Engineer: The target is the putative bacterial mRNA interferase YoeB: MIYTIITSKSAEDVIKKWKKSNPKLFKKYQKIYHELVDHPRTGIGHPEALVGGNSILYSRHITAHDRIIYEIHDDVITVLILDVEGHYNDK

The starting binder is a nanobody, numbered sequentially along its chain: QLQLVESGGGLVQAGGSMRLSCAASRNIGDYTMGWHRQAPGKQRELVAKIIYSKPIYADSVKGRFTISRDNTKNTVYLQMNSLKVEDTAVYYCAARRMGSSDYYWGQGTQVTVSS

Predicted structure:
């Protein structure tokens, strides 16, 4: 299945910074991104459905302290990347 | 908390057009918004969803329906063109706050397409 990726503005801004300032993180993000397109529920970073997320809200570790937070919308075959820093519980 | 009120439904001839509105009781910028419909004897089905400014449609309505949003008015629209008898249903506005598990639903508006 091929998922369309939509990325929040805040996540896009972080990723752009990583491309220049932290190439290792950018590379790991790219690997996660390709997995989200193809198999959003499995892969590196210990994909995990978040409690209270109704099997839509997921996280993956990208560092020891940071997570990528995303939503899987199977009804429209779309993944929404919400946050790529350590504030995944803030609303 | 979030209240959704649909309007704009009614009777229309096949081939006609109709615009539905969904007024939200608060700012919807952090919400995924959508339209669903339920025809008699059928399960509720997705019609259209809008994530930020990106619209996504069910195959049965692509090219005929357009979802849009005006966050300054806390309102979501569904423009329905080239209507068919099989589009007859109660249409529901739906909202889900991004990063949250709960859906909010309006009470629905009837759309009836006559031949």

Analyst: All structures and outcomes here come from predicting and comparing interfaces, and none is measured.

Engineer: Characterise the binding outcome of D102Y.

Analyst: Predicted binding is greatly impaired. The binder's D102, in CDR3, has no steady contact with the target, yet with tyrosine there the nanobody cannot be placed confidently. The contacts don't explain the loss.

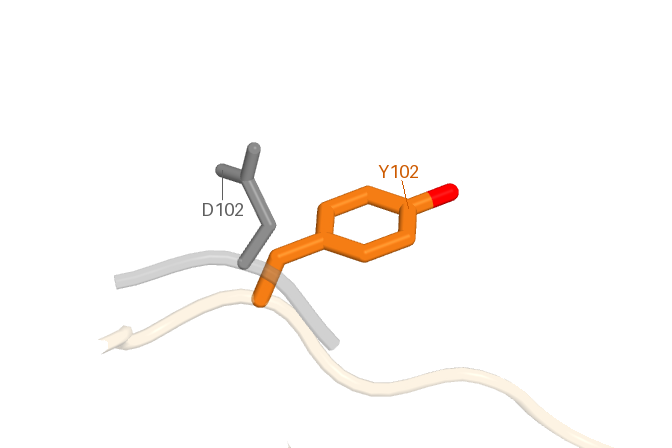
D102Y is shown with the old side chain gray and the new one orange, with no target residue (blue in other close-ups) near enough to draw. Here and below, any dashes link polar atoms that lie close in one sampled model; the discussion ignores those that don't recur across predictions.

Engineer: Is the D102E variant going to bind the target worse?

Analyst: Yes, it is predicted to be worse. Glutamate keeps the charge and adds just one methylene, but the binding mode becomes uncertain. Negative charge alone apparently cannot stand in for aspartate in the starting design.

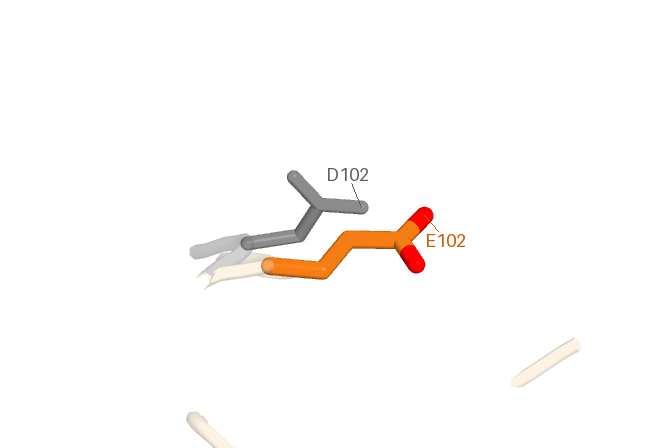
D102E is shown with no target residue close enough to draw.

Engineer: Would ordering Y52W/M98K/Y103I give me a better binder than I have now?

Analyst: No, expect a far worse one, with no reliable placement. The binder's Y52, in CDR2, rests against target I6, S8 and L80. In CDR3, M98 lies on target L80 and L82, while Y103 has no lasting contact. A larger ring or a charge beside those leucines could be costly, but the effects can't be separated.

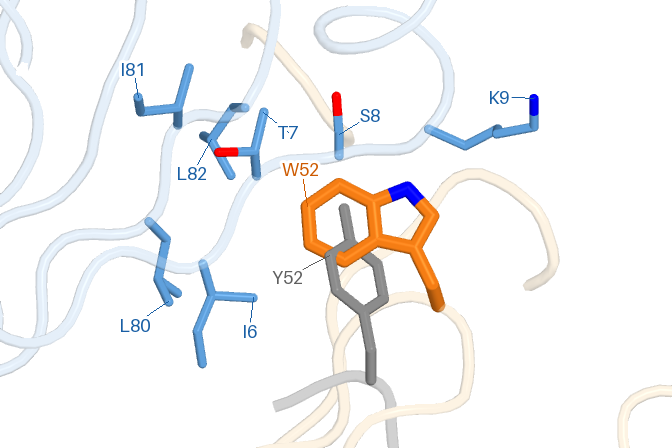
Y52W is shown with target residues including I6, S8, L80 and L82.

Engineer: Verdict on I56T/M98I/G99A?

Analyst: Detrimental in the prediction, and the pose is uncertain. The binder's I56, in CDR2, touches target V76, and its G99, in CDR3, makes a backbone hydrogen bond to target E71. Threonine is less hydrophobic than isoleucine, isoleucine branches where methionine is slender, and alanine restricts the backbone. Any of these might contribute.

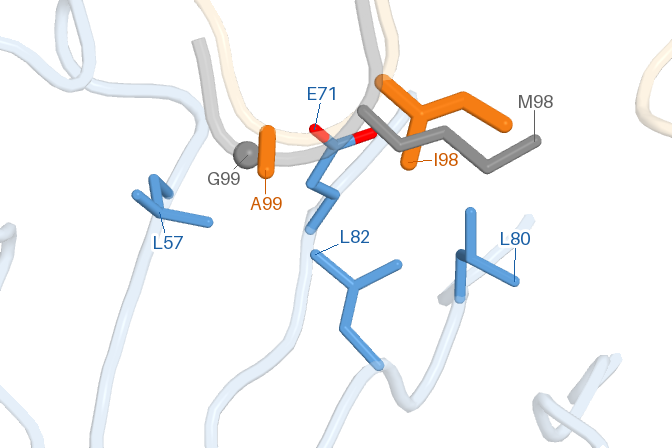
M98I and G99A are shown with target L57, E71, L80 and L82.

Engineer: Is S100Y likely to hurt the interaction with the target?

Analyst: No, it is predicted to help. Serine at this CDR3 position only grazes target E71, whereas tyrosine brushes target L57 too. The binder's R96 also gains a hydrogen bond to target H73, so the ring may help partly by settling the loop. This becomes the best design so far.

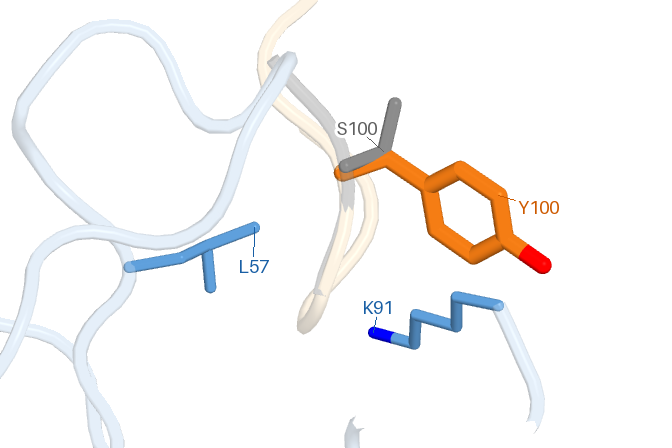
S100Y is shown with target L57 and K91.

Engineer: Give a verdict on adding G99N: tighter, looser, or same binding?

Analyst: Much looser, as modelled. Glycine's backbone bonds to target E71, and with asparagine no dependable pose emerges. The loop probably needs glycine's small size or flexibility to approach that strand, which would also fit the loss in the variant containing G99A.

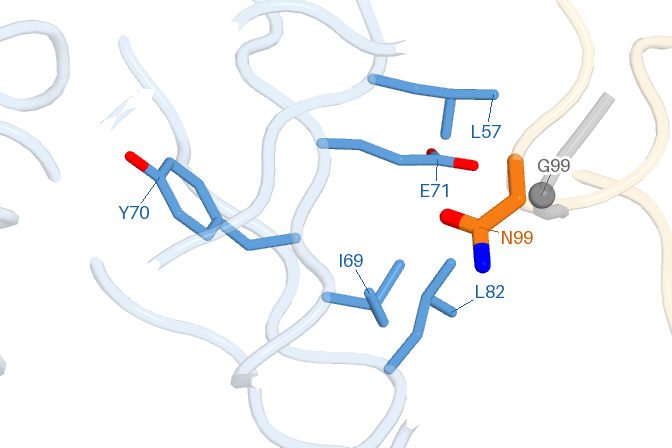
G99N is laid onto the earlier design's pose, near target L57, E71 and L82.

Engineer: Characterise the binding outcome of Y52F/Y100R/S101T.

Analyst: Computed binding is severely impaired, with no clear docking position. The binder loses the hydroxyl of Y52, which lies by target S8, and trades the Y100 ring for a charge. It also adds a methyl at S101, a CDR3 residue that hydrogen-bonds to the backbone of target G52 and touches target G53. No single mutation can be blamed.

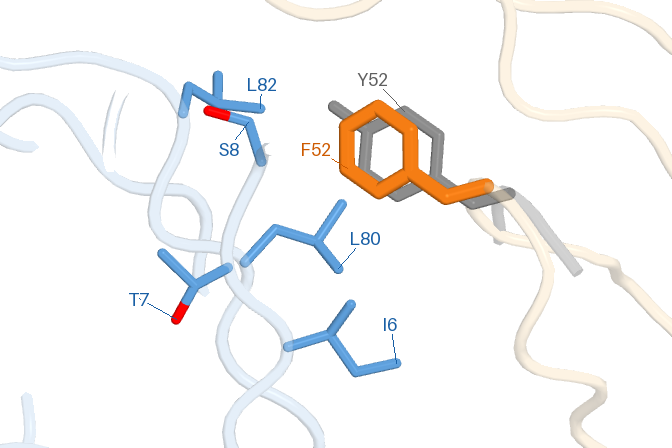
Y52F is shown with target I6, T7, S8, L80 and L82.

Engineer: Is the M98F variant going to bind worse?

Analyst: Yes, far worse by prediction. Methionine fits against target L80 and L82, while phenylalanine leaves the pose in doubt. Both are hydrophobic, so this spot seems to need a flexible chain more than a rigid ring.

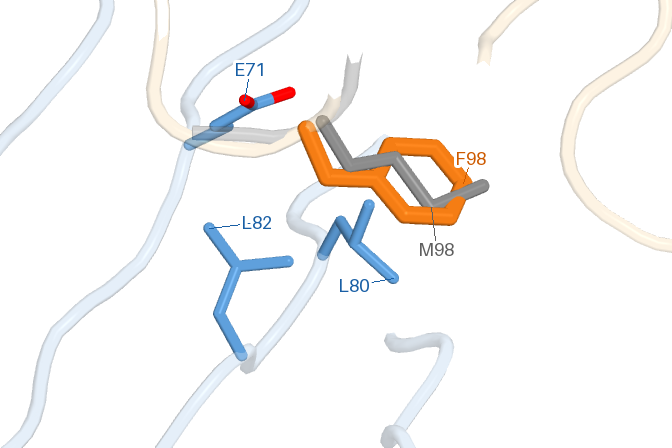
M98F is shown with target E71, L80 and L82.

Engineer: Would ordering I56F give me a better binder?

Analyst: Yes, a far better one is predicted. The binder's isoleucine reaches only target V76, whereas phenylalanine spans target I6, V76 and T78. The broad ring plausibly buries more of this largely nonpolar surface. I56F joins S100Y in the best design so far.

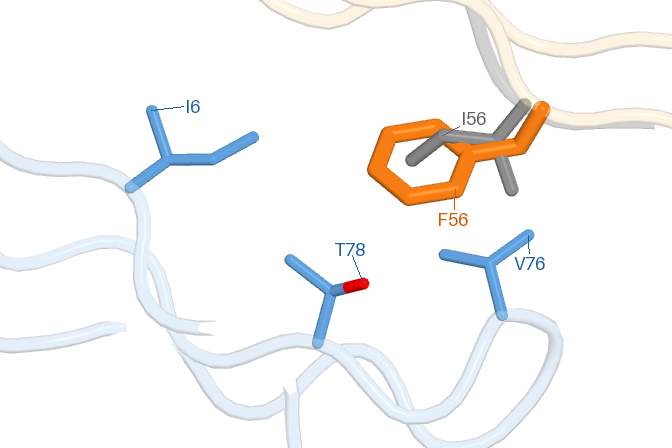
I56F is shown with target I6, V76 and T78.

Engineer: Verdict on K49H/Y52T/Y100W?

Analyst: Strongly detrimental to predicted binding, leaving no trustworthy pose. The binder's K49, in CDR2, forms a salt bridge with target D75, hydrogen-bonds to target H73 and touches target V76. Histidine, shorter and mostly neutral, would struggle to do all that, but replacing the two tyrosines could matter as much.

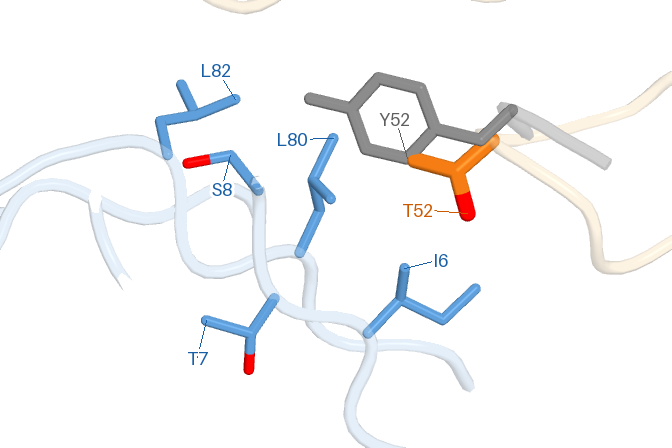
Y52T is shown with target I6, T7, S8, L80 and L82.

Engineer: Is Y52N likely to hurt the interaction?

Analyst: Yes, it is expected to hurt. Tyrosine covers target I6, S8 and L80, and asparagine keeps only L80. The binder's K49 gains packing against target H73, but that doesn't compensate. A small polar side chain probably leaves too much of the hydrophobic patch uncovered.

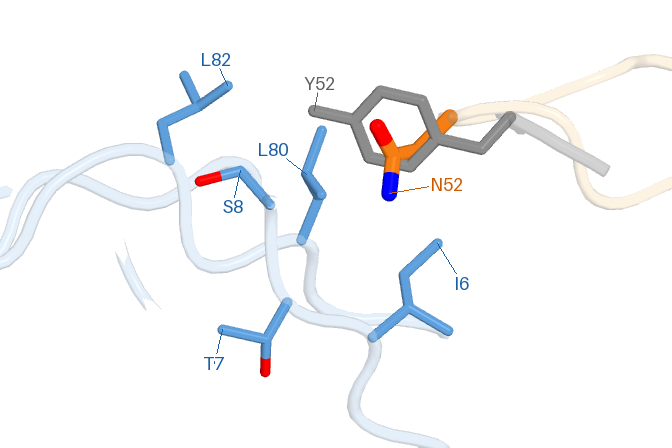
Y52N is shown with target I6, T7, S8, L80 and L82.

Engineer: Give a verdict on D102Y in the best design so far: tighter, looser, or same?

Analyst: About the same, as computed, so it isn't kept. Neither residue holds a contact with the target. This mutation is very damaging in the starting design, so its effect depends on context. Perhaps Y100 and F56 make the binder more tolerant.

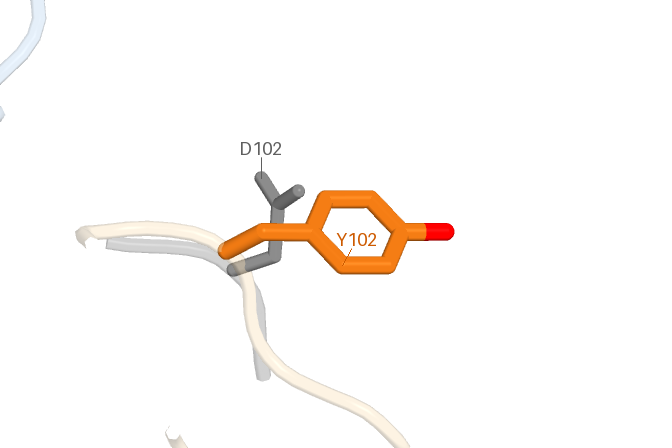
D102Y is shown with no target residue within drawing range.

Engineer: Characterise the binding outcome of I51F/G99D/S101Y.

Analyst: Modelled binding is greatly impaired, and the placement is unreliable. The binder's I51, in CDR2, nestles among target I6, H73 and L80. All three mutations add bulk at existing contacts, and aspartate would bring negative charge near target E71. The loss fits the other G99 replacements, though it isolates none of the three.

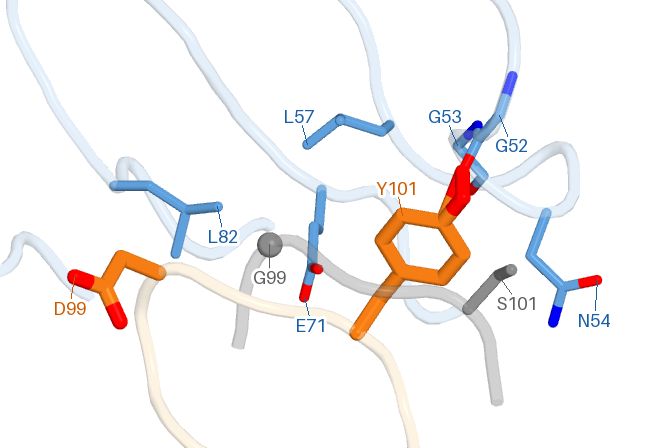
S101Y and G99D are shown with target residues including G52, G53, L57 and E71.

Engineer: Is the G29D variant going to bind worse?

Analyst: No, about equally in the prediction. This CDR1 position makes no stable target contact as glycine or aspartate, and the best design so far is unchanged.

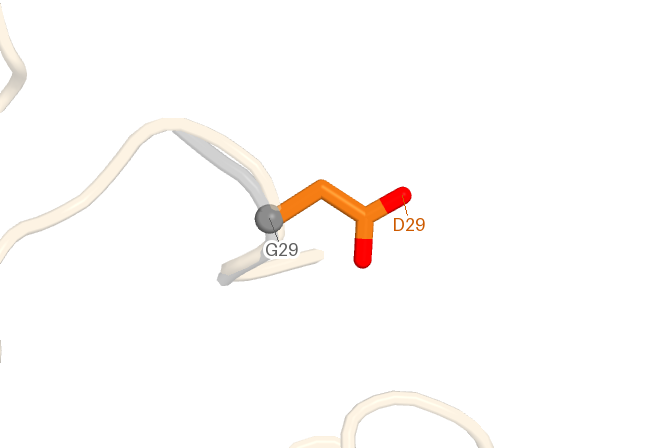
G29D is shown with no target residue near enough to draw.

Engineer: Would ordering R96K give me a better binder?

Analyst: No, expect an equivalent one, so arginine stays. In CDR3, R96 lies against the target's own I56, forms a salt bridge with target E71 and hydrogen-bonds to target H73. Lysine keeps only the salt bridge. The binder's I51 also loses target H73, and its S101 loses target G52 and G53. The contacts don't explain why this costs so little.

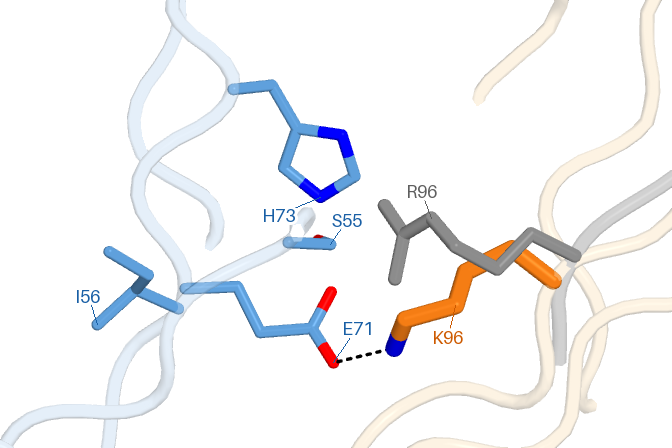
R96K is shown with target S55, I56, E71 and H73.

Engineer: Verdict on F56Y/R96Q/S101T?

Analyst: Highly detrimental, as modelled, with no convincing pose. Tyrosine adds a hydroxyl to the ring covering target I6, V76 and T78, glutamine removes the charge facing target E71, and threonine may crowd target G52 and G53. Both variants containing S101T fare badly, but each carries other mutations.

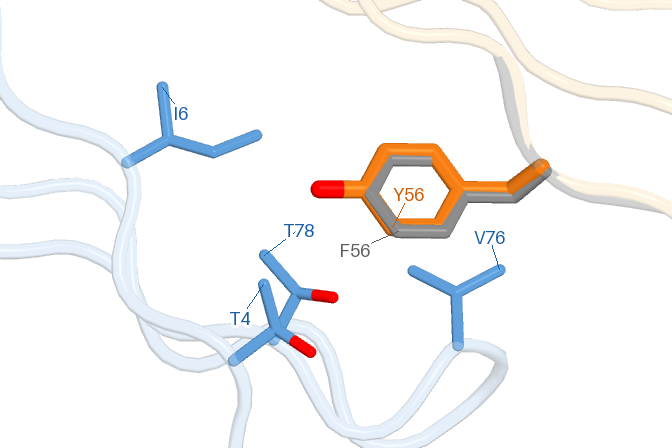
F56Y is laid onto the earlier design's pose, with target T4, I6, V76 and T78.

Engineer: Is K54Q likely to hurt the interaction?

Analyst: No, predicted binding stays about the same, and lysine is retained. Either residue at this CDR2 position leans on target I6, which suggests the contact doesn't depend on charge.

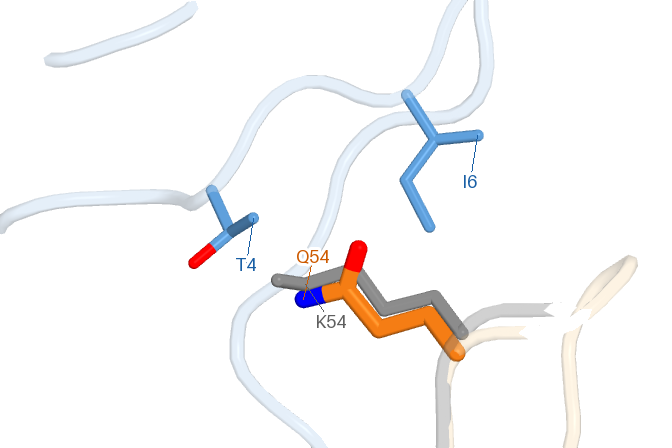
K54Q is shown with target T4 and I6.

Engineer: Give a verdict on G29D/D102Y/Y103D: tighter, looser, or same?

Analyst: Tighter by prediction, and all three are kept. None of these positions contacts the target steadily before or after, and the binder's R96 even loses its salt bridge to target E71, so the contacts don't explain the gain. G29D and D102Y are each neutral on this background, pointing to Y103D or the combination, but Y103D is never tried alone.

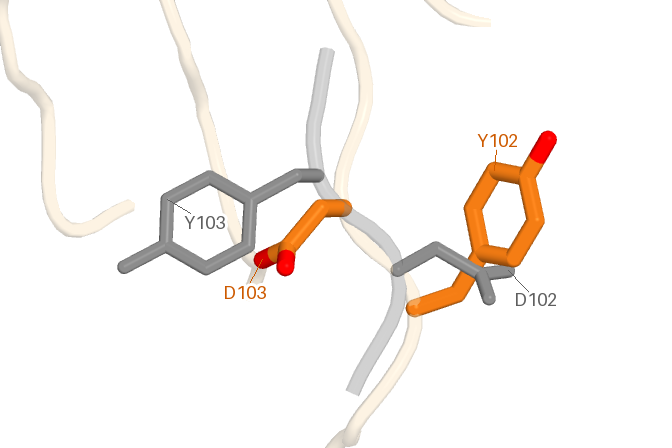
D102Y and Y103D are shown with no target residue close enough to draw.

Engineer: Which design is best overall?

Analyst: The one carrying G29D/I56F/S100Y/D102Y/Y103D, which has a confidently modelled interface and is predicted to bind far better than the start: QLQLVESGGGLVQAGGSMRLSCAASRNIDDYTMGWHRQAPGKQRELVAKIIYSKPFYADSVKGRFTISRDNTKNTVYLQMNSLKVEDTAVYYCAARRMGYSYDYWGQGTQVTVSS

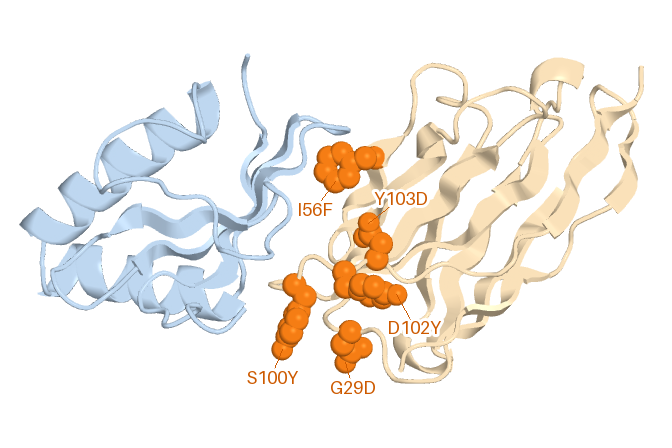
The final complex is shown with the target pale blue, the binder pale orange and the side chains that differ from the start as orange spheres.

Engineer: What does this target want from a binder?

Analyst: The predictions favor hydrophobic cover from CDR2 over target I6, V76, T78 and L80. The binder's I51, Y52 and F56 supply it, with the clearest evidence for aromatic rings at 52 and 56. Beside them, the binder's K49 pairs with target D75, which framework residue L46 also touches.

In CDR3, they favor a flexible M98 against target L80 and L82, glycine at 99 for the backbone bond to target E71, and tyrosine at 100, which ends up against target K91. The binder's small S101 meets the target's G52 and G53 loop, though its importance is never isolated. Binder position 96 accepts lysine, and 54 accepts glutamine. Away from the contacts, the binder's D29, Y102 and D103 are favored as a set.

The predictions argue against shrinking binder position 52 to a small polar residue, putting a rigid ring at 98, or giving 99 a side chain. They also warn against assuming that a position without contacts is free to change, since the same mutation at 102 is costly in one design and harmless in another.